User: A phenylalanine on one of the target's helices sits ringed by nanobody side chains. The target is a SocA family protein from Corynebacterium, possibly a single domain of it.

Target sequence: MATVLDAGQYITELVPNVDKMKLYKLCYFAQGWNLAWTGRRLFPEDFQAWTYGPVPVELRNCTDPIANGNTIPFVPRGDSSELTVAEKRTIESIVDFYGKSRSFQLSFESHGLAWREARGGLPNESRSSDVLHTATIRREFIEYLRSSEENPVAPRENLFPEHVTLEEGLSLADQVKETWKDSLALLATR

Starting nanobody: QVQLQESGGGLVQAGGSLRLSCAASGGTLSDYHMGWFRQAPGKEREFVAASTRDGSLTYYADSVRGRFTISRDNAKNTVYLEMNSLKPEDTAVYYCAARKIIAVDFTKPSSYKFWGQGTQVTVSS

How does the nanobody meet that ring?

Expert: It is the target's F108, contacted by H33 in the nanobody's CDR1 loop, A50, T52 and L57 in CDR2, and F106 in CDR3. Numbering is sequential along each chain, not an antibody scheme. All structures and binding outcomes here are computer predictions, not measurements. Each round mutates the baseline, the best nanobody so far.

User: Does T52E improve binding to the target?

Expert: No, it is predicted to be a large regression. T52 rests against the target's F108, but with glutamate the complex cannot be modelled reliably. A longer, charged side chain probably suits that aromatic surface poorly.

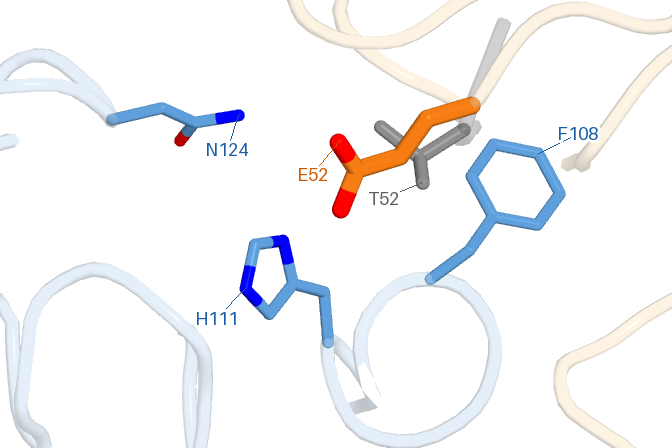
T52E near the target's F108, H111 and N124, with the old side chain gray, the new one orange and target residues blue. The close-ups each come from a single predicted structure, whose polar contacts are dashed; some don't hold up in repeat predictions, and the text doesn't count them.

User: What happens to binding with T52W?

Expert: It likely drops sharply. Again no trustworthy pose emerges. Tryptophan can stack with aromatic rings, but there may be too little room for it beside the target's F108.

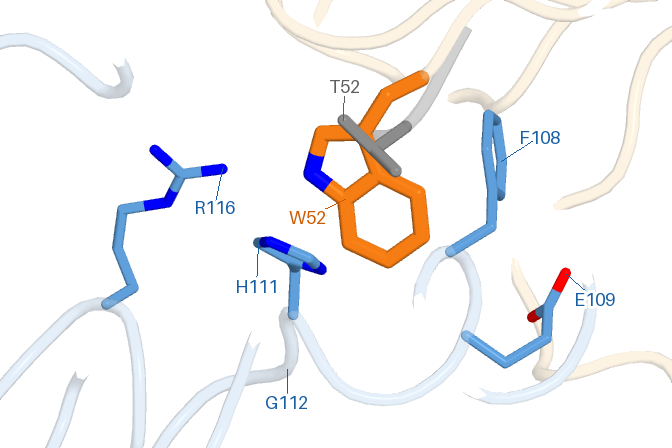
T52W with the target's F108, E109, H111, G112 and R116.

User: Is binding stronger or weaker with T52S?

Expert: Weaker, by prediction. Serine still touches the target's F108, but the nanobody's G55 backbone loses its hydrogen bond to target N124. Threonine's extra methyl may fill the space and steady CDR2, so T52 stays.

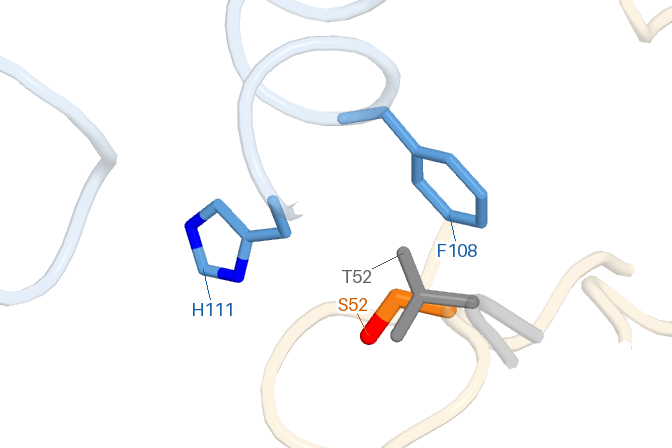
T52S beside the target's F108 and H111.

User: Do R99K and I101P together weaken or strengthen the association?

Expert: They are predicted to weaken it. In CDR3, lysine keeps arginine's salt bridge to the target's E109. Proline gives up isoleucine's packing on target S148 and only grazes E109 and Y144, while the nanobody's S56 loses its hydrogen bond to target H111. Proline may constrain the loop awkwardly, but either mutation could be responsible.

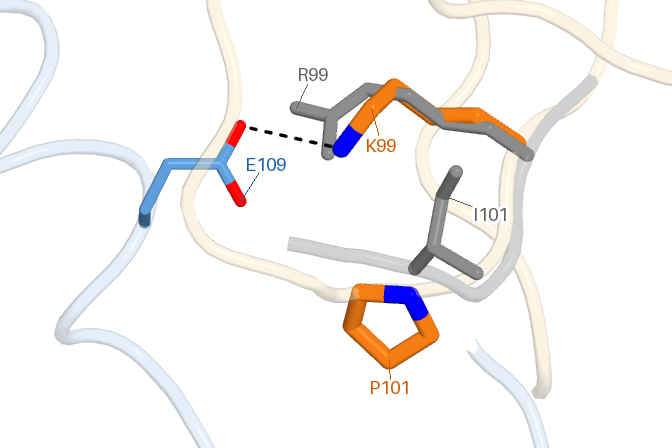
R99K and I101P near the target's E109, with the old binder laid onto the new pose.

User: Would H33R make a stronger or a weaker candidate?

Expert: Stronger, the prediction says. Histidine packs on the target's F108. Arginine instead lies along target E109, forms a salt bridge with it, and hydrogen bonds to its backbone and to Y144. The nanobody's T52 also gains contact with target H111. Arginine's reach and hydrogen bond donors appear well suited to this acidic spot, and H33R joins the baseline.

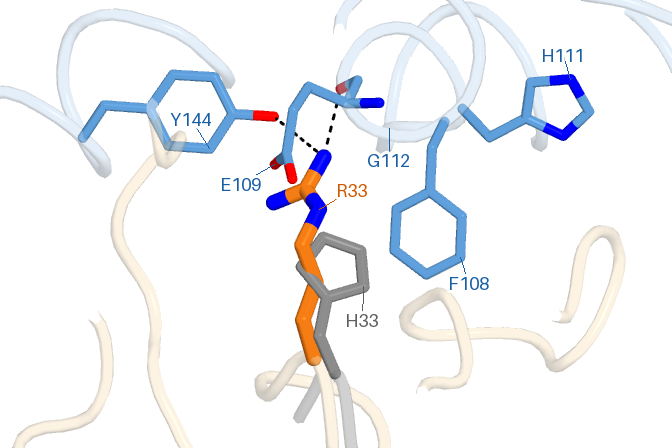
H33R among the target's F108, E109, H111, G112 and Y144.

User: After I101L and F106T, does the nanobody bind more or less avidly?

Expert: Much less avidly, as modelled. Leucine keeps contact with the target's S147 but not S148. The nanobody's F106 packs on target F104, Q105 and F108, whereas threonine holds only Q105, through packing and a backbone hydrogen bond. Hydrogen bonding to Q105 also passes from the nanobody's D105 to its A103 backbone. Lost aromatic packing is a plausible cause, though neither mutation is tested alone.

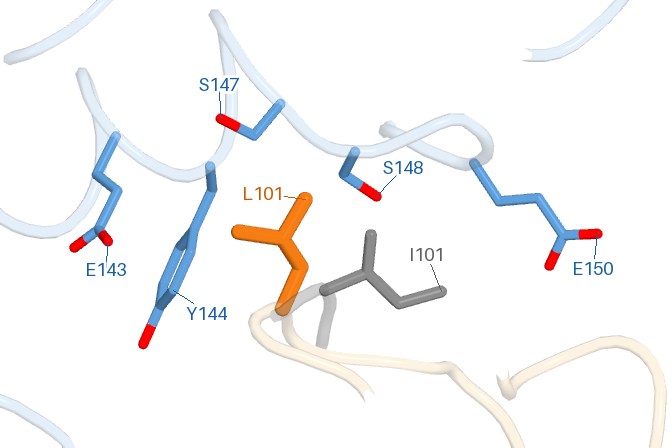
I101L with the target's E143, Y144, S147, S148 and E150.

User: Is D54N an improvement?

Expert: No, a predicted regression. Both side chains pack on the target's R116, and the nanobody's R53 now does too, so lost contacts don't explain it. Aspartate's negative charge may complement R116 better than a neutral amide.

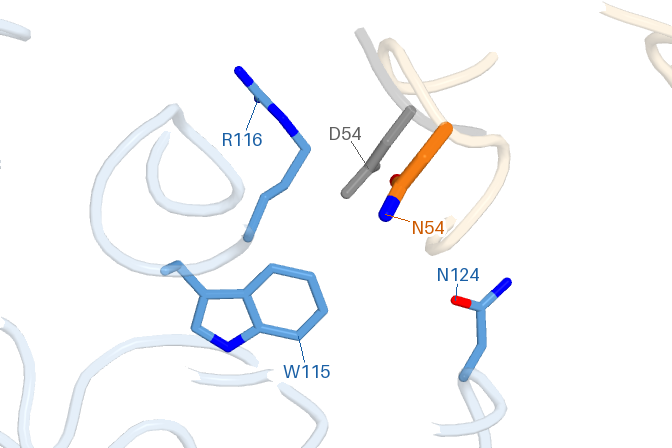
D54N near the target's W115, R116 and N124.

User: What happens to binding with R53K and V104S?

Expert: It likely goes down. R53 forms a salt bridge with the target's E143, while lysine finds no stable partner. Serine keeps valine's contact with target F97 and its backbone hydrogen bond to target S101, but offers less nonpolar surface. The nanobody's T52 and S56 also lose hold of target H111. The two mutations' effects can't be separated.

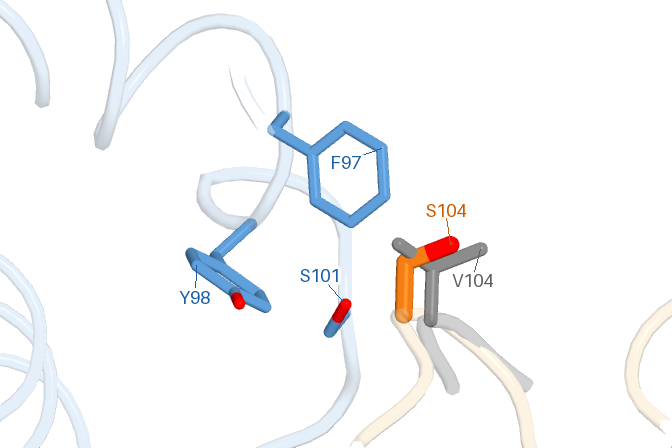
V104S beside the target's F97, Y98 and S101.

User: Stronger or weaker with L57Q?

Expert: Neither; predicted binding is about equal. Leucine touches the target's Y52, F104, F108 and H111. Glutamine keeps only F108 and H111, and the nanobody's T52 and S56 lose their H111 contacts. These losses apparently cost little, but the baseline keeps leucine.

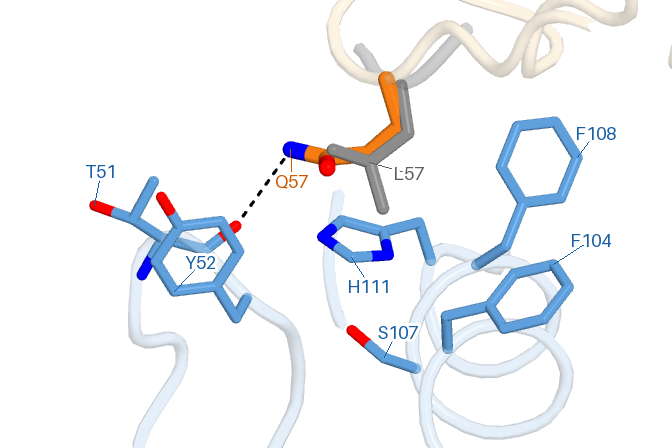
L57Q with the target's T51, Y52, F104, S107, F108 and H111.

User: Does R53P weaken or strengthen the association?

Expert: It strengthens it in the prediction. The salt bridge to the target's E143 disappears and proline merely brushes target H111, so contacts don't account for the gain. Proline may stiffen CDR2 in a useful shape. The bridge looks dispensable, and R53P is carried forward.

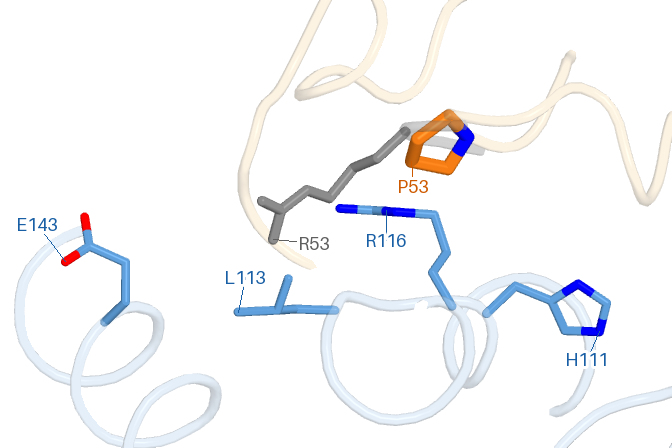
R53P near the target's H111, L113, R116 and E143.

User: Would R99L with V104I be a stronger or a weaker candidate?

Expert: Far weaker, it seems, with no reliable pose predicted. Leucine cannot replace R99's salt bridge to the target's E109. Isoleucine adds only a carbon to V104, which sits against target F97 and S101. The lost charge is the likelier cause, though this pair alone can't establish that.

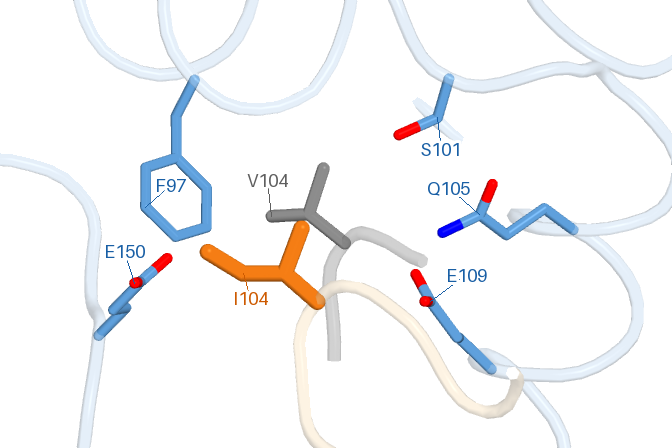
V104I with the target's F97, S101, Q105, E109 and E150.

User: After the reversion R33H, is binding more or less avid?

Expert: Less avid, by prediction. Histidine returns to the target's F108 and gives up arginine's salt bridge, packing and backbone hydrogen bond at E109. Arginine's advantage over histidine thus holds with P53 in place.

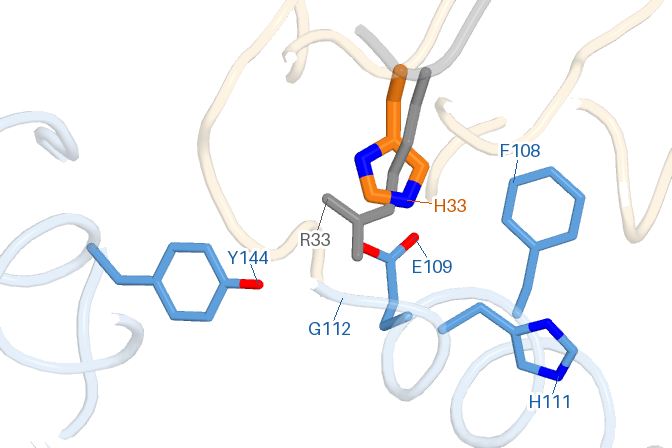
R33H among the target's F108, E109, H111, G112 and Y144.

User: Do T52K and Y59W improve binding?

Expert: No, they bring a large predicted regression. Lysine keeps the target's F108, leaves H111, and gains a salt bridge and backbone hydrogen bond with E109. Tryptophan keeps tyrosine's packing on target F104 and adds F108, but loses its hydrogen bond to target R102. The pose shifts: the nanobody's R33 loses its bond to the E109 backbone, A50 leaves F108, and S56 trades target H111 for R116 and N124. The larger side chains may crowd the site despite their new contacts.

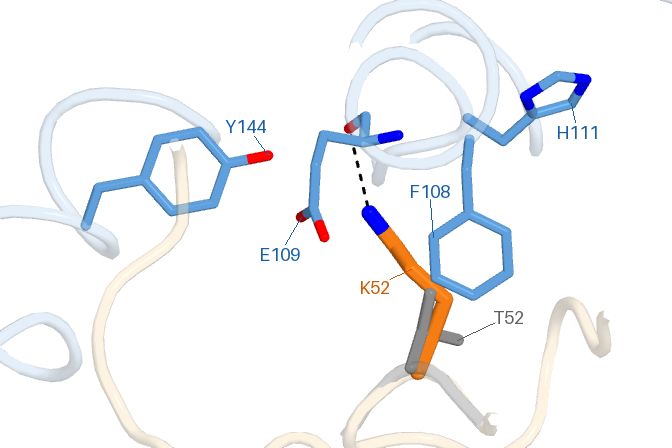
T52K near the target's F108, E109, H111 and Y144, with the old binder laid onto the new pose.

User: What happens to binding with I102F?

Expert: It likely goes down. This CDR3 isoleucine nestles among the target's F29, Y98, E109 and Y144. Phenylalanine trades Y144 for F97, and the nanobody's V104 loses its backbone hydrogen bond to target S101. A rigid ring may fit this pocket poorly and nudge the loop.

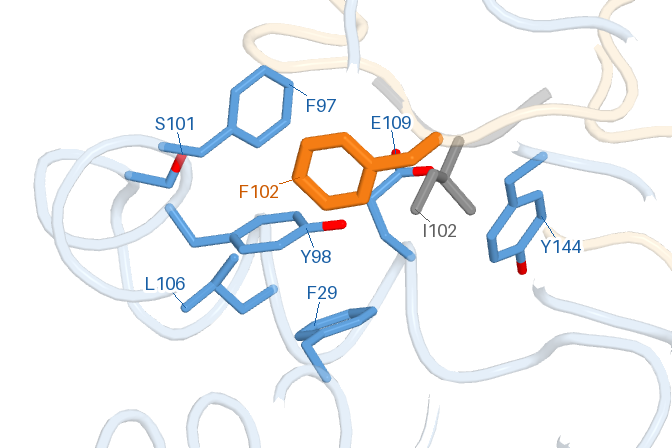
I102F among the target's F29, F97, Y98, S101, L106, E109 and Y144.

User: Stronger or weaker with I102L and A103V?

Expert: Stronger, as computed. Leucine keeps the target's F29, E109 and Y144 and exchanges Y98 for F141. Valine keeps alanine's backbone hydrogen bond to target E109 and adds another to Q105. Elsewhere, the nanobody's S30 backbone bonds to target R116, R33 touches F108, and L57 reaches S107. CDR3 may be better seated, though the credit belongs to the pair. Both enter the baseline.

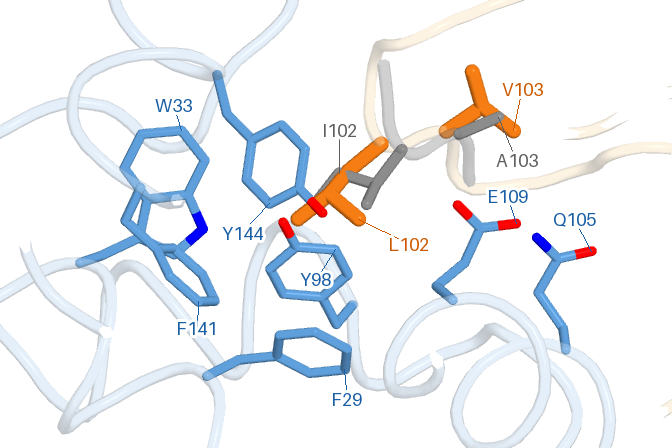
I102L and A103V with the target's F29, W33, Y98, Q105, E109, F141 and Y144.

User: Does L57M weaken or strengthen the association?

Expert: It is predicted to do neither. Flexible, nonpolar methionine covers the same target residues as leucine: Y52, F104, S107, F108 and H111. The nanobody's S56 lets go of target H111 and W115, while D54 picks up W115. The position again looks tolerant, and leucine stays.

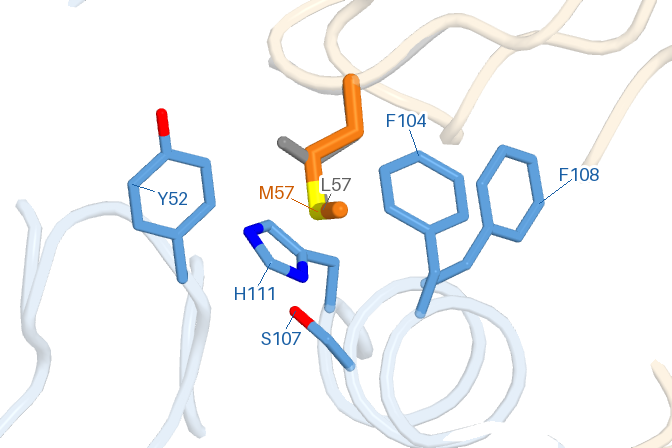
L57M against the target's Y52, F104, S107, F108 and H111.

User: Would R33F with I101A be a stronger or a weaker candidate?

Expert: Neither; it is modelled as equivalent. Phenylalanine packs on the target's F108 and E109 without arginine's salt bridge or hydrogen bonds. Alanine keeps target S148 but loses S147, and the nanobody's L102 backbone gains a hydrogen bond to S148. Packing may substitute for charge at position 33, or one mutation may offset the other. The baseline is unchanged.

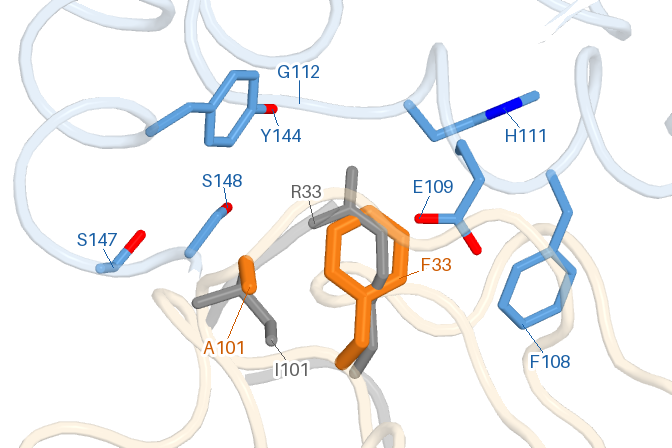
R33F and I101A with the target's F108, E109, H111, G112, Y144, S147 and S148.

User: After V104I alone, is binding more or less avid?

Expert: Apparently neither; predicted binding is unchanged, so valine stays. Both side chains pack on the target's F97 and Y98, with the same backbone hydrogen bond to target S101. This points to R99L as the cause of the earlier pair's large drop, although the baseline has changed since.

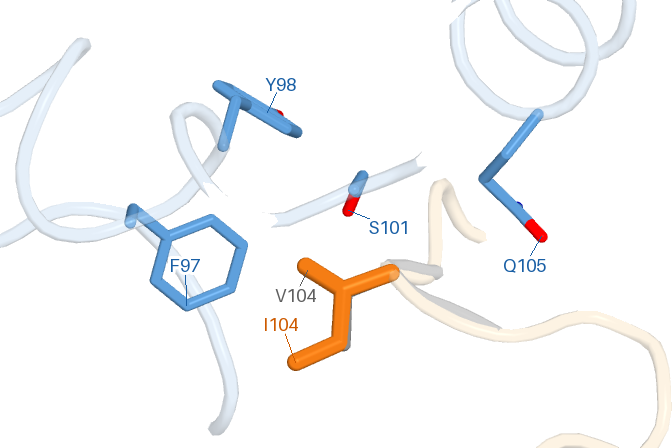
V104I beside the target's F97, Y98, S101 and Q105.

User: Which design comes out best?

Expert: The one carrying H33R, R53P, I102L and A103V. It is predicted to bind far better than the start, with a confidently modelled interface.

Final nanobody: QVQLQESGGGLVQAGGSLRLSCAASGGTLSDYRMGWFRQAPGKEREFVAASTPDGSLTYYADSVRGRFTISRDNAKNTVYLEMNSLKPEDTAVYYCAARKILVVDFTKPSSYKFWGQGTQVTVSS

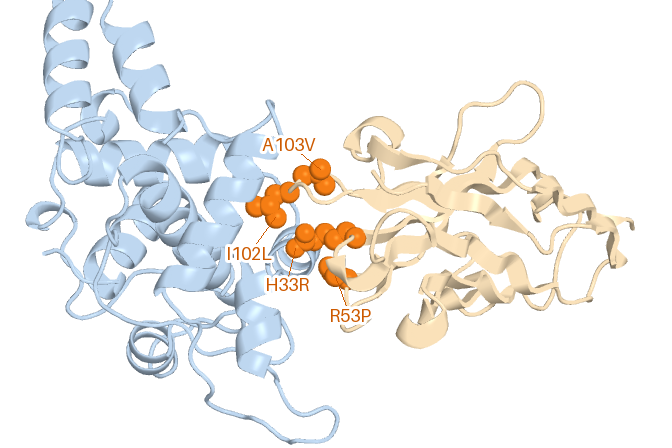
The whole final complex, target pale blue and binder pale orange, with side chains that differ from the start as orange spheres.

User: What does this target want from a binder?

Expert: The predictions favor close packing around the target's F108 and positive charge beside its E109. On the nanobody, that means threonine at 52, probably an aromatic ring at 106, and arginine at 99. Arginine beats histidine at 33, though phenylalanine does about as well when paired with I101A.

In CDR2, they favor proline at 53 and aspartate at 54, next to the target's R116. In CDR3, they favor leucine at 102, in the pocket lined by target F29, F141 and Y144, together with valine at 103, whose backbone bonds to target Q105 and E109. Nanobody position 57 accepts leucine, methionine or glutamine, and 104 accepts valine or isoleucine.

They argue against enlarging, charging or trimming T52, neutralizing D54, placing phenylalanine at 102 and, less directly, removing the charge at 99. A salt bridge alone is a poor guide: one design gains a bridge and fares far worse, while another gives one up and improves.